The surface that the binder covers on its target, a GIY-YIG domain-containing protein from Maribacter, is made up of a helical stretch, a small part of a strand and several loops, where aromatic rings and prolines lie among charged side chains. The binder is a nanobody of 119 residues. None of the designs has been made or assayed, and all structures and binding effects are predictions.

Target sequence: MKIFHLNINDSLLQSVKEISNPWACYVLYQNTPISRLGGIDSKGILYIGKADNLYNRVASLQKSVLKNCNNNYKVKIGGHQSLSKKVFRIQRFLDVSNMTIKIVVLPTYESILYTESYLLEDYVNQFGELPPLNGQYGNYEFNDAKQYLETHKIKLEI

Starting nanobody sequence: EVQLLESGGGLVQPGGSLRLSCAASGRTFSEYALAWFRQAPGKERELVSEISSDGTTYYADSVKGRFTISRDNSKNTLYLQMNSLKPEDTAVYYCNALREVDRKVLRYWGQGTLVTVSS

Co-folded model of the target and the binder:
């Protein structure tokens, strides 16, 4: 299982260009604590997502974040419309200079659905709400997603 | 609504070959990830192989090199070529179609076809 740890300002496309598998999940961090309903998220997780085409997704993700941080005009759609709008709305609370992304390459389309659901539901179980830039819960219940990851030996270091 | 129907199962000797087919009705499956699962007696259903809408394939380690998944979108049909069959491949084989649209998961299962590998 291939894992990438990158700064959001890095050349993300260059870092993943040799990956033949299109499937991944990713976590965007600000790396400073975030207060949540259920406590302090010491890792500062901003967003959890999945990619059904890794190469296209890292491009749209990077553009959506970078074009909208420190932007005092109007939202700039970077290819991920919902993320672009959310980053624009809360940009005054974000520090793009510290943002990193963890990308976990996964073997199948099914695995990204379950893995994203696990990450989202695990976050909600810990903190009582979604990460600040997420707008929707996962498609699978926590225990189903957890069992899937265990059965398929998918280990996440989030 | 989508219906999936498997065929091609049967009794075969160890070392033999079978080709499973899964026909879909009701909709074209060009945008679905398609998969074969199997369930042996007393065991949980397990993923055997998957082929995504763009043709990317996955194989479980236990079947890699012996099984080949393919799809023919013009016929709405999924195939599994099973070679070098072993007694441990004995199971009911299920066809599966999976897609997420607007955060809603669409998943369909077939009824299964029995494969028995024995002398």
């Amino acid at each position: 299982m291939k894992i990438f740890h990158l700064n959001i300002n890095d050349s993300l496309l260059q870092s993943v260009k040799e990956i033949s598998n299109p499937w991944a999940c990713y976590v965007l961090y600000q790396n400073t604590p975030i207060s949540r309903l259920g406590g302090i998220d010491s890792k500062g997780i901003l967003y959890i997502g999945k990619a059904d085409n890794l190469y296209n997704r890292v491009a749209s993700l990077q553009k959506s974040v970078l074009k909208n941080c420190n932007n005092n005009y109007k939202v700039k759609i970077g290819g991920h419309q919902s993320l672009s709008k959310k980053v624009f709305r809360i940009q005054r609370f974000l520090d793009v200079s510290n943002m990193t992304i963890k990308i976990v390459v996964l073997p199948t389309y099914e695995s990204i659905l379950y893995t994203e659901s696990y990450l989202l539901e695990d976050y909600v179980n810990q903190f009582g709400e979604l990460p600040p830039l997420n707008g929707q819960y996962g498609n699978y219940e926590f225990n189903d997603a957890k069992q899937y990851l265990e059965t398929h030996k998918i280990k996440l270091e989030i | 609504e989508v219906q999936l129907l498997e065929s091609g199962g049967g009794l075969v000797q160890p070392g033999g070959s079978l080709r499973l087919s899964c026909a879909a009705s009701g909709r074209t499956f060009s945008e679905y990830a398609l998969a074969w699962f199997r369930q042996a007696p007393g065991k949980e259903r397990e993923l055997v192989s998957e082929i995504s809408s763009d043709g990317t394939t996955y194989y479980a380690d236990s079947v890699k090199g012996r099984f080949t998944i393919s799809r023919d979108n013009s016929k709405n049909t999924l195939y599994l070529q099973m070679n070098s069959l072993k007694p441990e491949d004995t199971a009911v084989y299920y066809c599966n179609a999976l897609r997420e649209v607007d955060r809603k998961v669409l998943r369909y299962w077939g009824q299964g076809t029995l494969v028995t590998v024995s002398s």

Residues are numbered sequentially along each chain, not by an antibody scheme, and all mutations are in the binder.

Variant 1, with S to G at position 52 in CDR2 and R to F at position 103 in CDR3, is predicted to lose affinity relative to the starting design. It removes a hydroxyl and trades a positive charge for an aromatic ring. Neither design can be placed reliably on the target, so contacts cannot explain the loss.

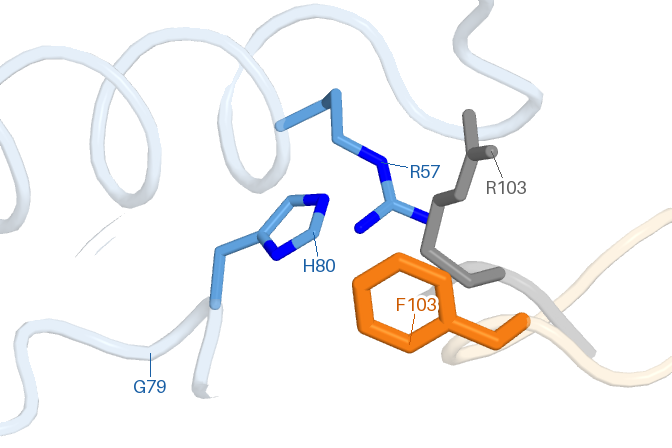
R to F at position 103 near target R57, G79 and H80, with the old binder laid onto the new pose, the old side chain gray, the new one orange and target residues blue. Throughout, dashed lines are the polar contacts of just the one model drawn; only those that persist from model to model count as bonds in the text.

With E to P at position 50 in CDR2 and V to I at position 105 in CDR3, variant 2 is expected to bind less tightly. Proline restricts the backbone and isoleucine adds bulk, but the binding mode remains uncertain and neither can be singled out.

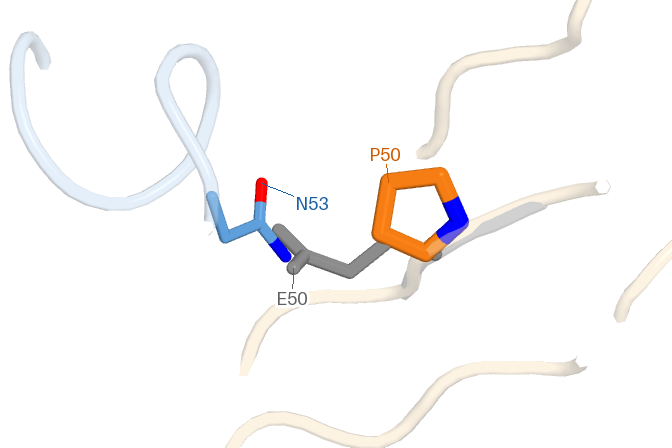
E to P at position 50 near target N53, with the old binder laid onto the new pose.

Swapped into the starting design, L to D at position 98 and R to I at position 107 impair predicted binding in variant 3. Both make CDR3 more negative, although there is again no dependable placement to interpret. The starting sequence remains the best design so far.

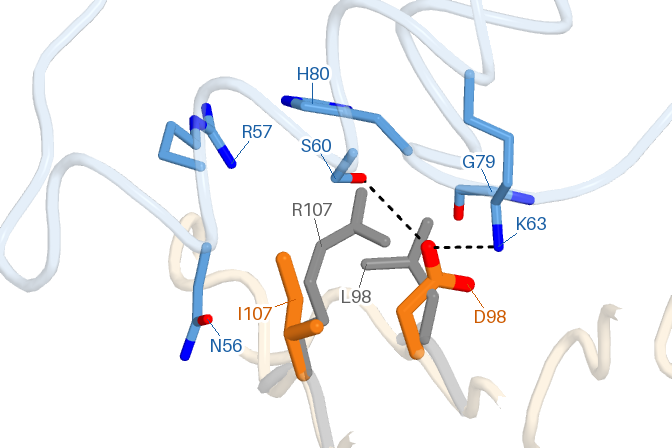
L to D at position 98 and R to I at position 107 near target N56, R57, S60 and K63, with the old binder laid onto the new pose.

For variant 4, D to Y at position 54 and K to R at position 104, predicted binding goes up. A defined complex emerges, in which binder Y54 in CDR2 rests against target D52 and N53, while binder R104 in CDR3 only grazes target N139. Removing a carboxylate beside target D52 may relieve repulsion, though the two mutations are not separated. Both are carried forward.

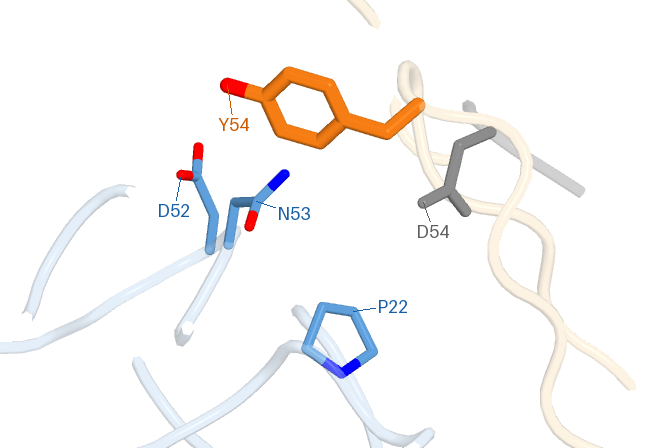
D to Y at position 54, with target P22, D52 and N53.

In variant 5, the computed effect of S to N at position 52 and R to L at position 103 is strongly detrimental. In the best design so far, binder S52 lies against target W23. Binder R103, although near the like charge of target K50, forms a salt bridge with target E116, hydrogen bonds to target Q136 and the Y137 backbone, and bonds through its own backbone to target N139. Leucine cannot supply those polar side-chain interactions, which may be why the variant has no clear binding mode.

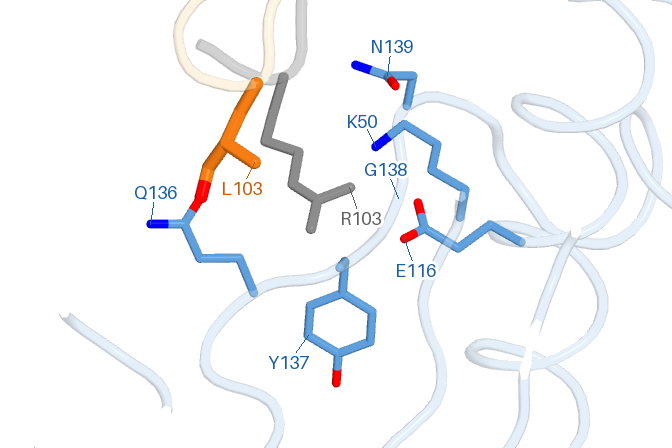
R to L at position 103, with target K50, E116 and Q136 through N139.

Y to L at position 58, alone in variant 6, seems to diminish modelled affinity. The ring of binder Y58 in CDR2 lies against target P107 and T108, and with leucine the placement becomes uncertain. A shorter, branched side chain probably covers this patch less well.

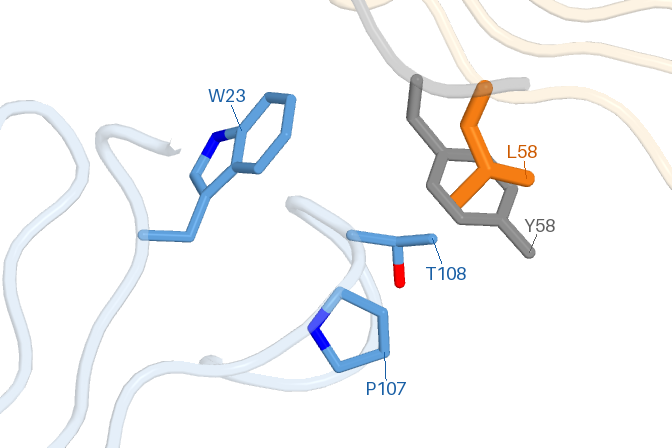
Y to L at position 58, with target W23, P107 and T108.

Variant 7, with A to I at position 33 and Y to D at position 54, loses predicted affinity. Binder A33 in CDR1 sits against target Y109, where isoleucine may be too bulky, and aspartate returns a negative charge to the vicinity of target D52. Either could account for the poorly defined complex, and variant 4 remains the best design so far.

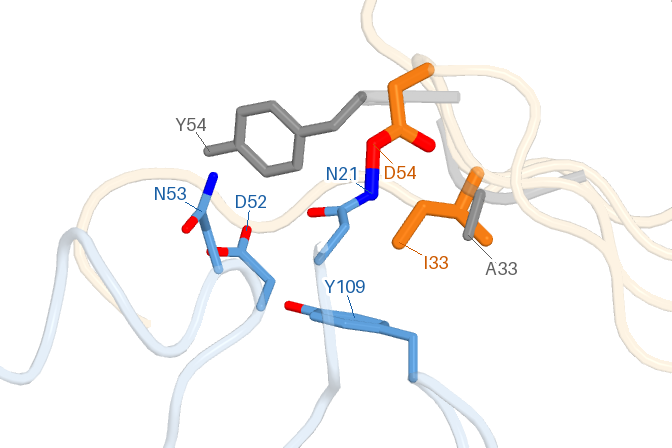
Y to D at position 54 and A to I at position 33, with target N21, D52, N53 and Y109.

With S to G at position 52 alone, variant 8 is predicted to bind more tightly. Glycine only brushes target W23, against which the serine rested, but binder T56 gains a contact with target N21. Removing the side chain may let CDR2 settle against this target loop. The same mutation was part of the unfavorable pair in variant 1, in a different background, so a pair's result need not hold for each member. G52 is retained.

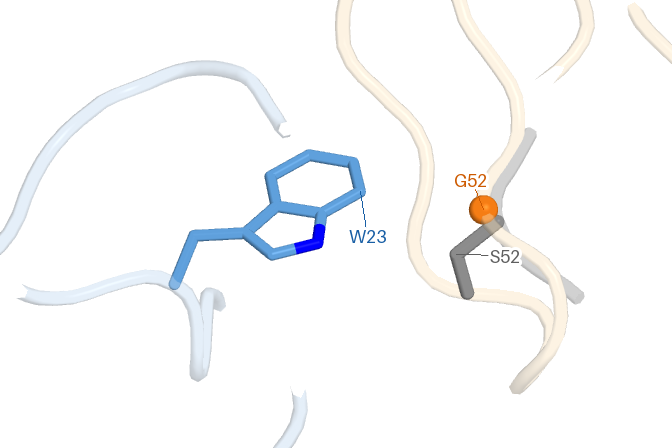
S to G at position 52, with target W23.

Introduced into the best design so far, E to R at position 100 and R to L at position 103 severely impair computed binding in variant 9. Binder E100 in CDR3 forms a salt bridge with target K50, lies against target L113 and N139, and hydrogen bonds to N139 and, through its backbone, to target Y109. Arginine there would face a like charge, while leucine at 103 forfeits the bridge to target E116. No reliable placement survives, plausibly because both charge pairs are broken.

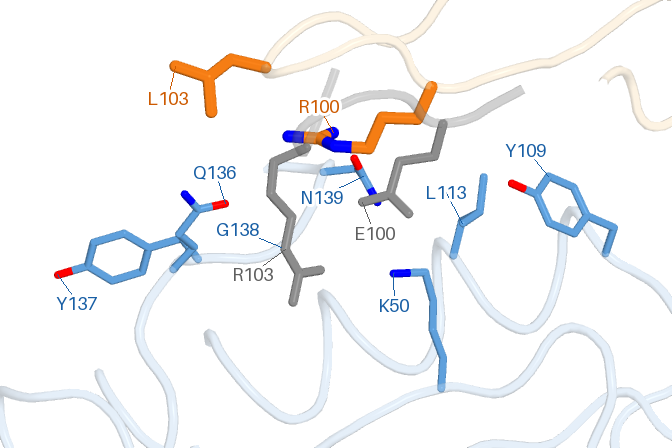
E to R at position 100 and R to L at position 103, laid onto the earlier pose, with target K50, Y109, L113, Q136 and N139.

For variant 10, G to N at position 52 and Y to S at position 58, predicted binding goes down sharply. Asparagine adds bulk beside target W23, serine removes the ring that covers target P107 and T108, and the binding mode becomes unclear. The earlier single mutations suggest that both could contribute.

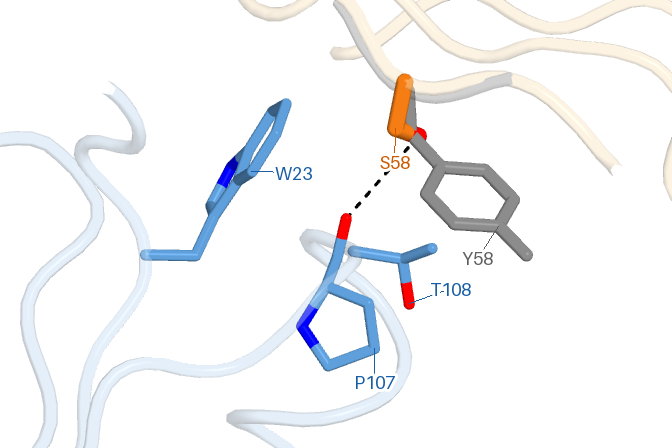
Y to S at position 58, with target W23, P107 and T108.

In variant 11, the computed effect of Y to S at position 54 and R to L at position 99 is strongly favorable. Binder S54 gives up the tyrosine's contacts with target D52 and N53 and merely skims target P22. Binder position 99 in CDR3 has only marginal contact with target Y109 before and after. Packing is also lost between binder T56 and target N21, and between binder E100 and target N139. The contacts do not explain the gain, but a ring at 54 is evidently dispensable here. Both mutations are carried forward.

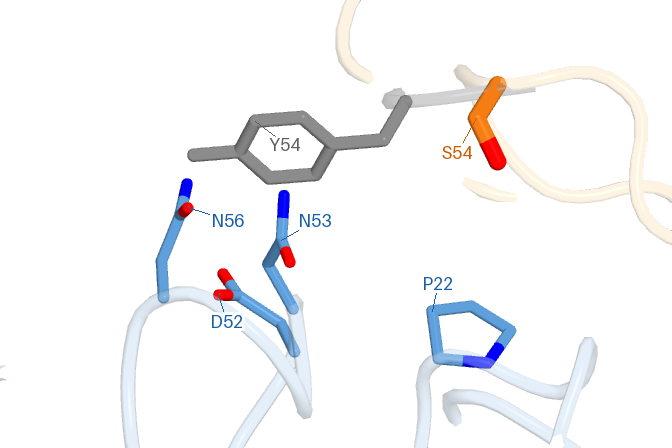
Y to S at position 54, with target P22, D52, N53 and N56.

E to Y at position 50 and R to S at position 104, in variant 12, seem to diminish modelled affinity greatly. Binder E50 fits against target T108 and Y109 and accepts a hydrogen bond from the Y109 backbone, an arrangement that a large ring is unlikely to reproduce. Since binder R104 hardly reaches target N139, position 50 is the likelier reason that the complex loses definition.

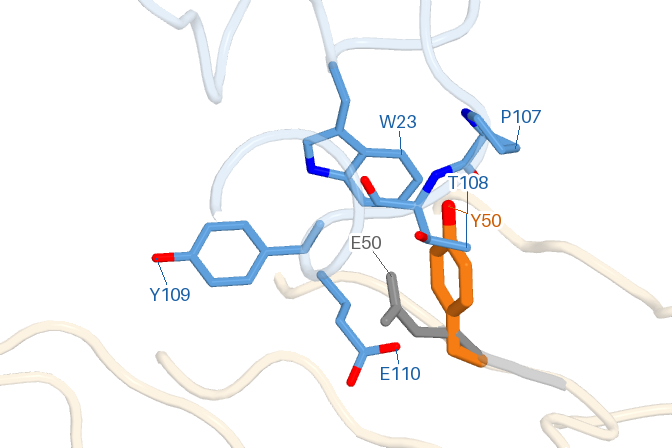
E to Y at position 50, laid onto the earlier pose, with target W23 and P107 through E110.

Variant 13, with E to L at position 100 and R to T at position 107, loses much of its predicted affinity. The mutations remove the salt bridges from binder E100 to target K50 and from binder R107 to target E110, along with the E100 hydrogen bond to target N139. The variant has no settled position, consistent with CDR3 relying on complementary charges.

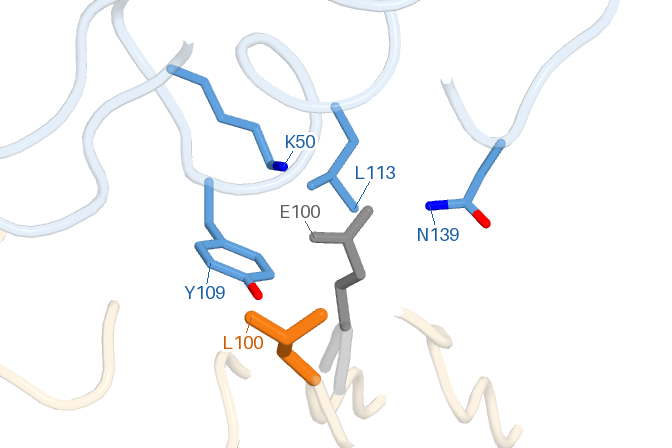
E to L at position 100, laid onto the earlier pose, with target K50, Y109, L113 and N139.

With Y to F at position 58 and L to N at position 98, variant 14 is expected to bind far less tightly. Binder L98 nestles among target Y109, E110 and L113, a largely nonpolar contact that probably suits asparagine poorly. Phenylalanine keeps the ring that meets target P107 and T108, but the variant cannot be placed reliably, and a role for the missing hydroxyl is not excluded.

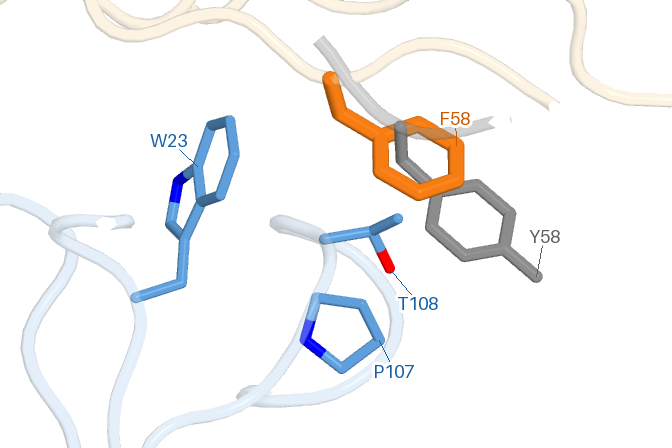
Y to F at position 58, with target W23, P107 and T108.

Swapped into the best design so far, E to H at position 50 and R to Q at position 104 strongly impair predicted binding in variant 15. The binding mode is again unresolved. Histidine, like tyrosine, may fail to reproduce the glutamate's hydrogen bond to the target Y109 backbone, whereas little contact with target N139 is at stake at binder position 104.

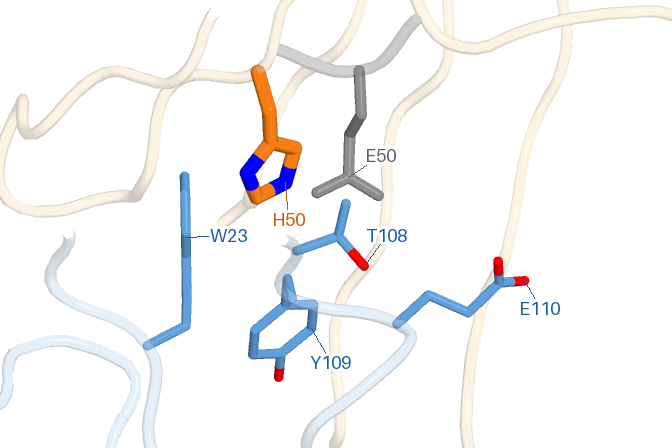
E to H at position 50, with target W23, T108, Y109 and E110.

For variant 16, A to L at position 33 and E to K at position 50, computed binding goes down steeply. Both original binder residues touch target Y109. Leucine may crowd that ring, and the lysine side chain cannot accept the backbone hydrogen bond, so either could explain the lack of a well-defined complex.

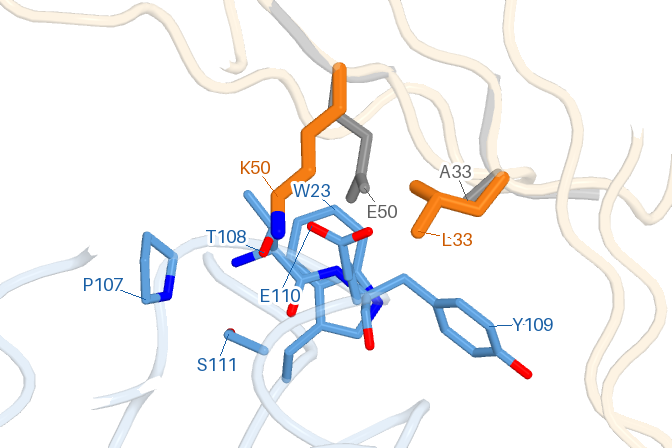
E to K at position 50 and A to L at position 33, laid onto the earlier pose, with target W23 and P107 through S111.

The best design overall is variant 11, which has a confidently modelled interface and is predicted to bind far better than the start. It carries S to G at position 52, D to S at position 54, R to L at position 99 and K to R at position 104.

Final sequence: EVQLLESGGGLVQPGGSLRLSCAASGRTFSEYALAWFRQAPGKERELVSEIGSSGTTYYADSVKGRFTISRDNSKNTLYLQMNSLKPEDTAVYYCNALLEVDRRVLRYWGQGTLVTVSS

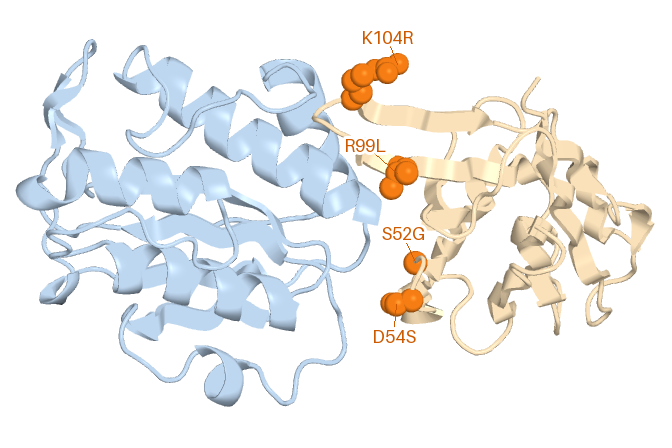
The whole final complex, with the target pale blue, the binder pale orange and side chains that differ from the start as orange spheres.

The predictions favor a binder that surrounds target Y109 with a small side chain at 33, a glutamate at 50 to accept the backbone hydrogen bond, and a nonpolar leucine at 98. Alongside, binder Y58 covers target P107 and T108, binder T56 meets target P22 and W23, and binder V105 lies against target N139 and Y140. They also favor matched charges in CDR3, with binder E100, R103 and R107 facing target K50, E116 and E110, respectively.

All of these binder residues are present from the start, and the predicted gains come at positions that end up only lightly touching the target: glycine at 52 and, as members of pairs, an uncharged residue at 54, leucine at 99 and arginine at 104. The models disfavor added bulk at 33 or 52, aspartate at 54, rings or lysine at 50, polar residues at 98, and loss of the ring at 58 or of the CDR3 salt bridges. Only positions 52 and 58 are mutated singly, so the other preferences are inferred from paired mutations and modelled contacts.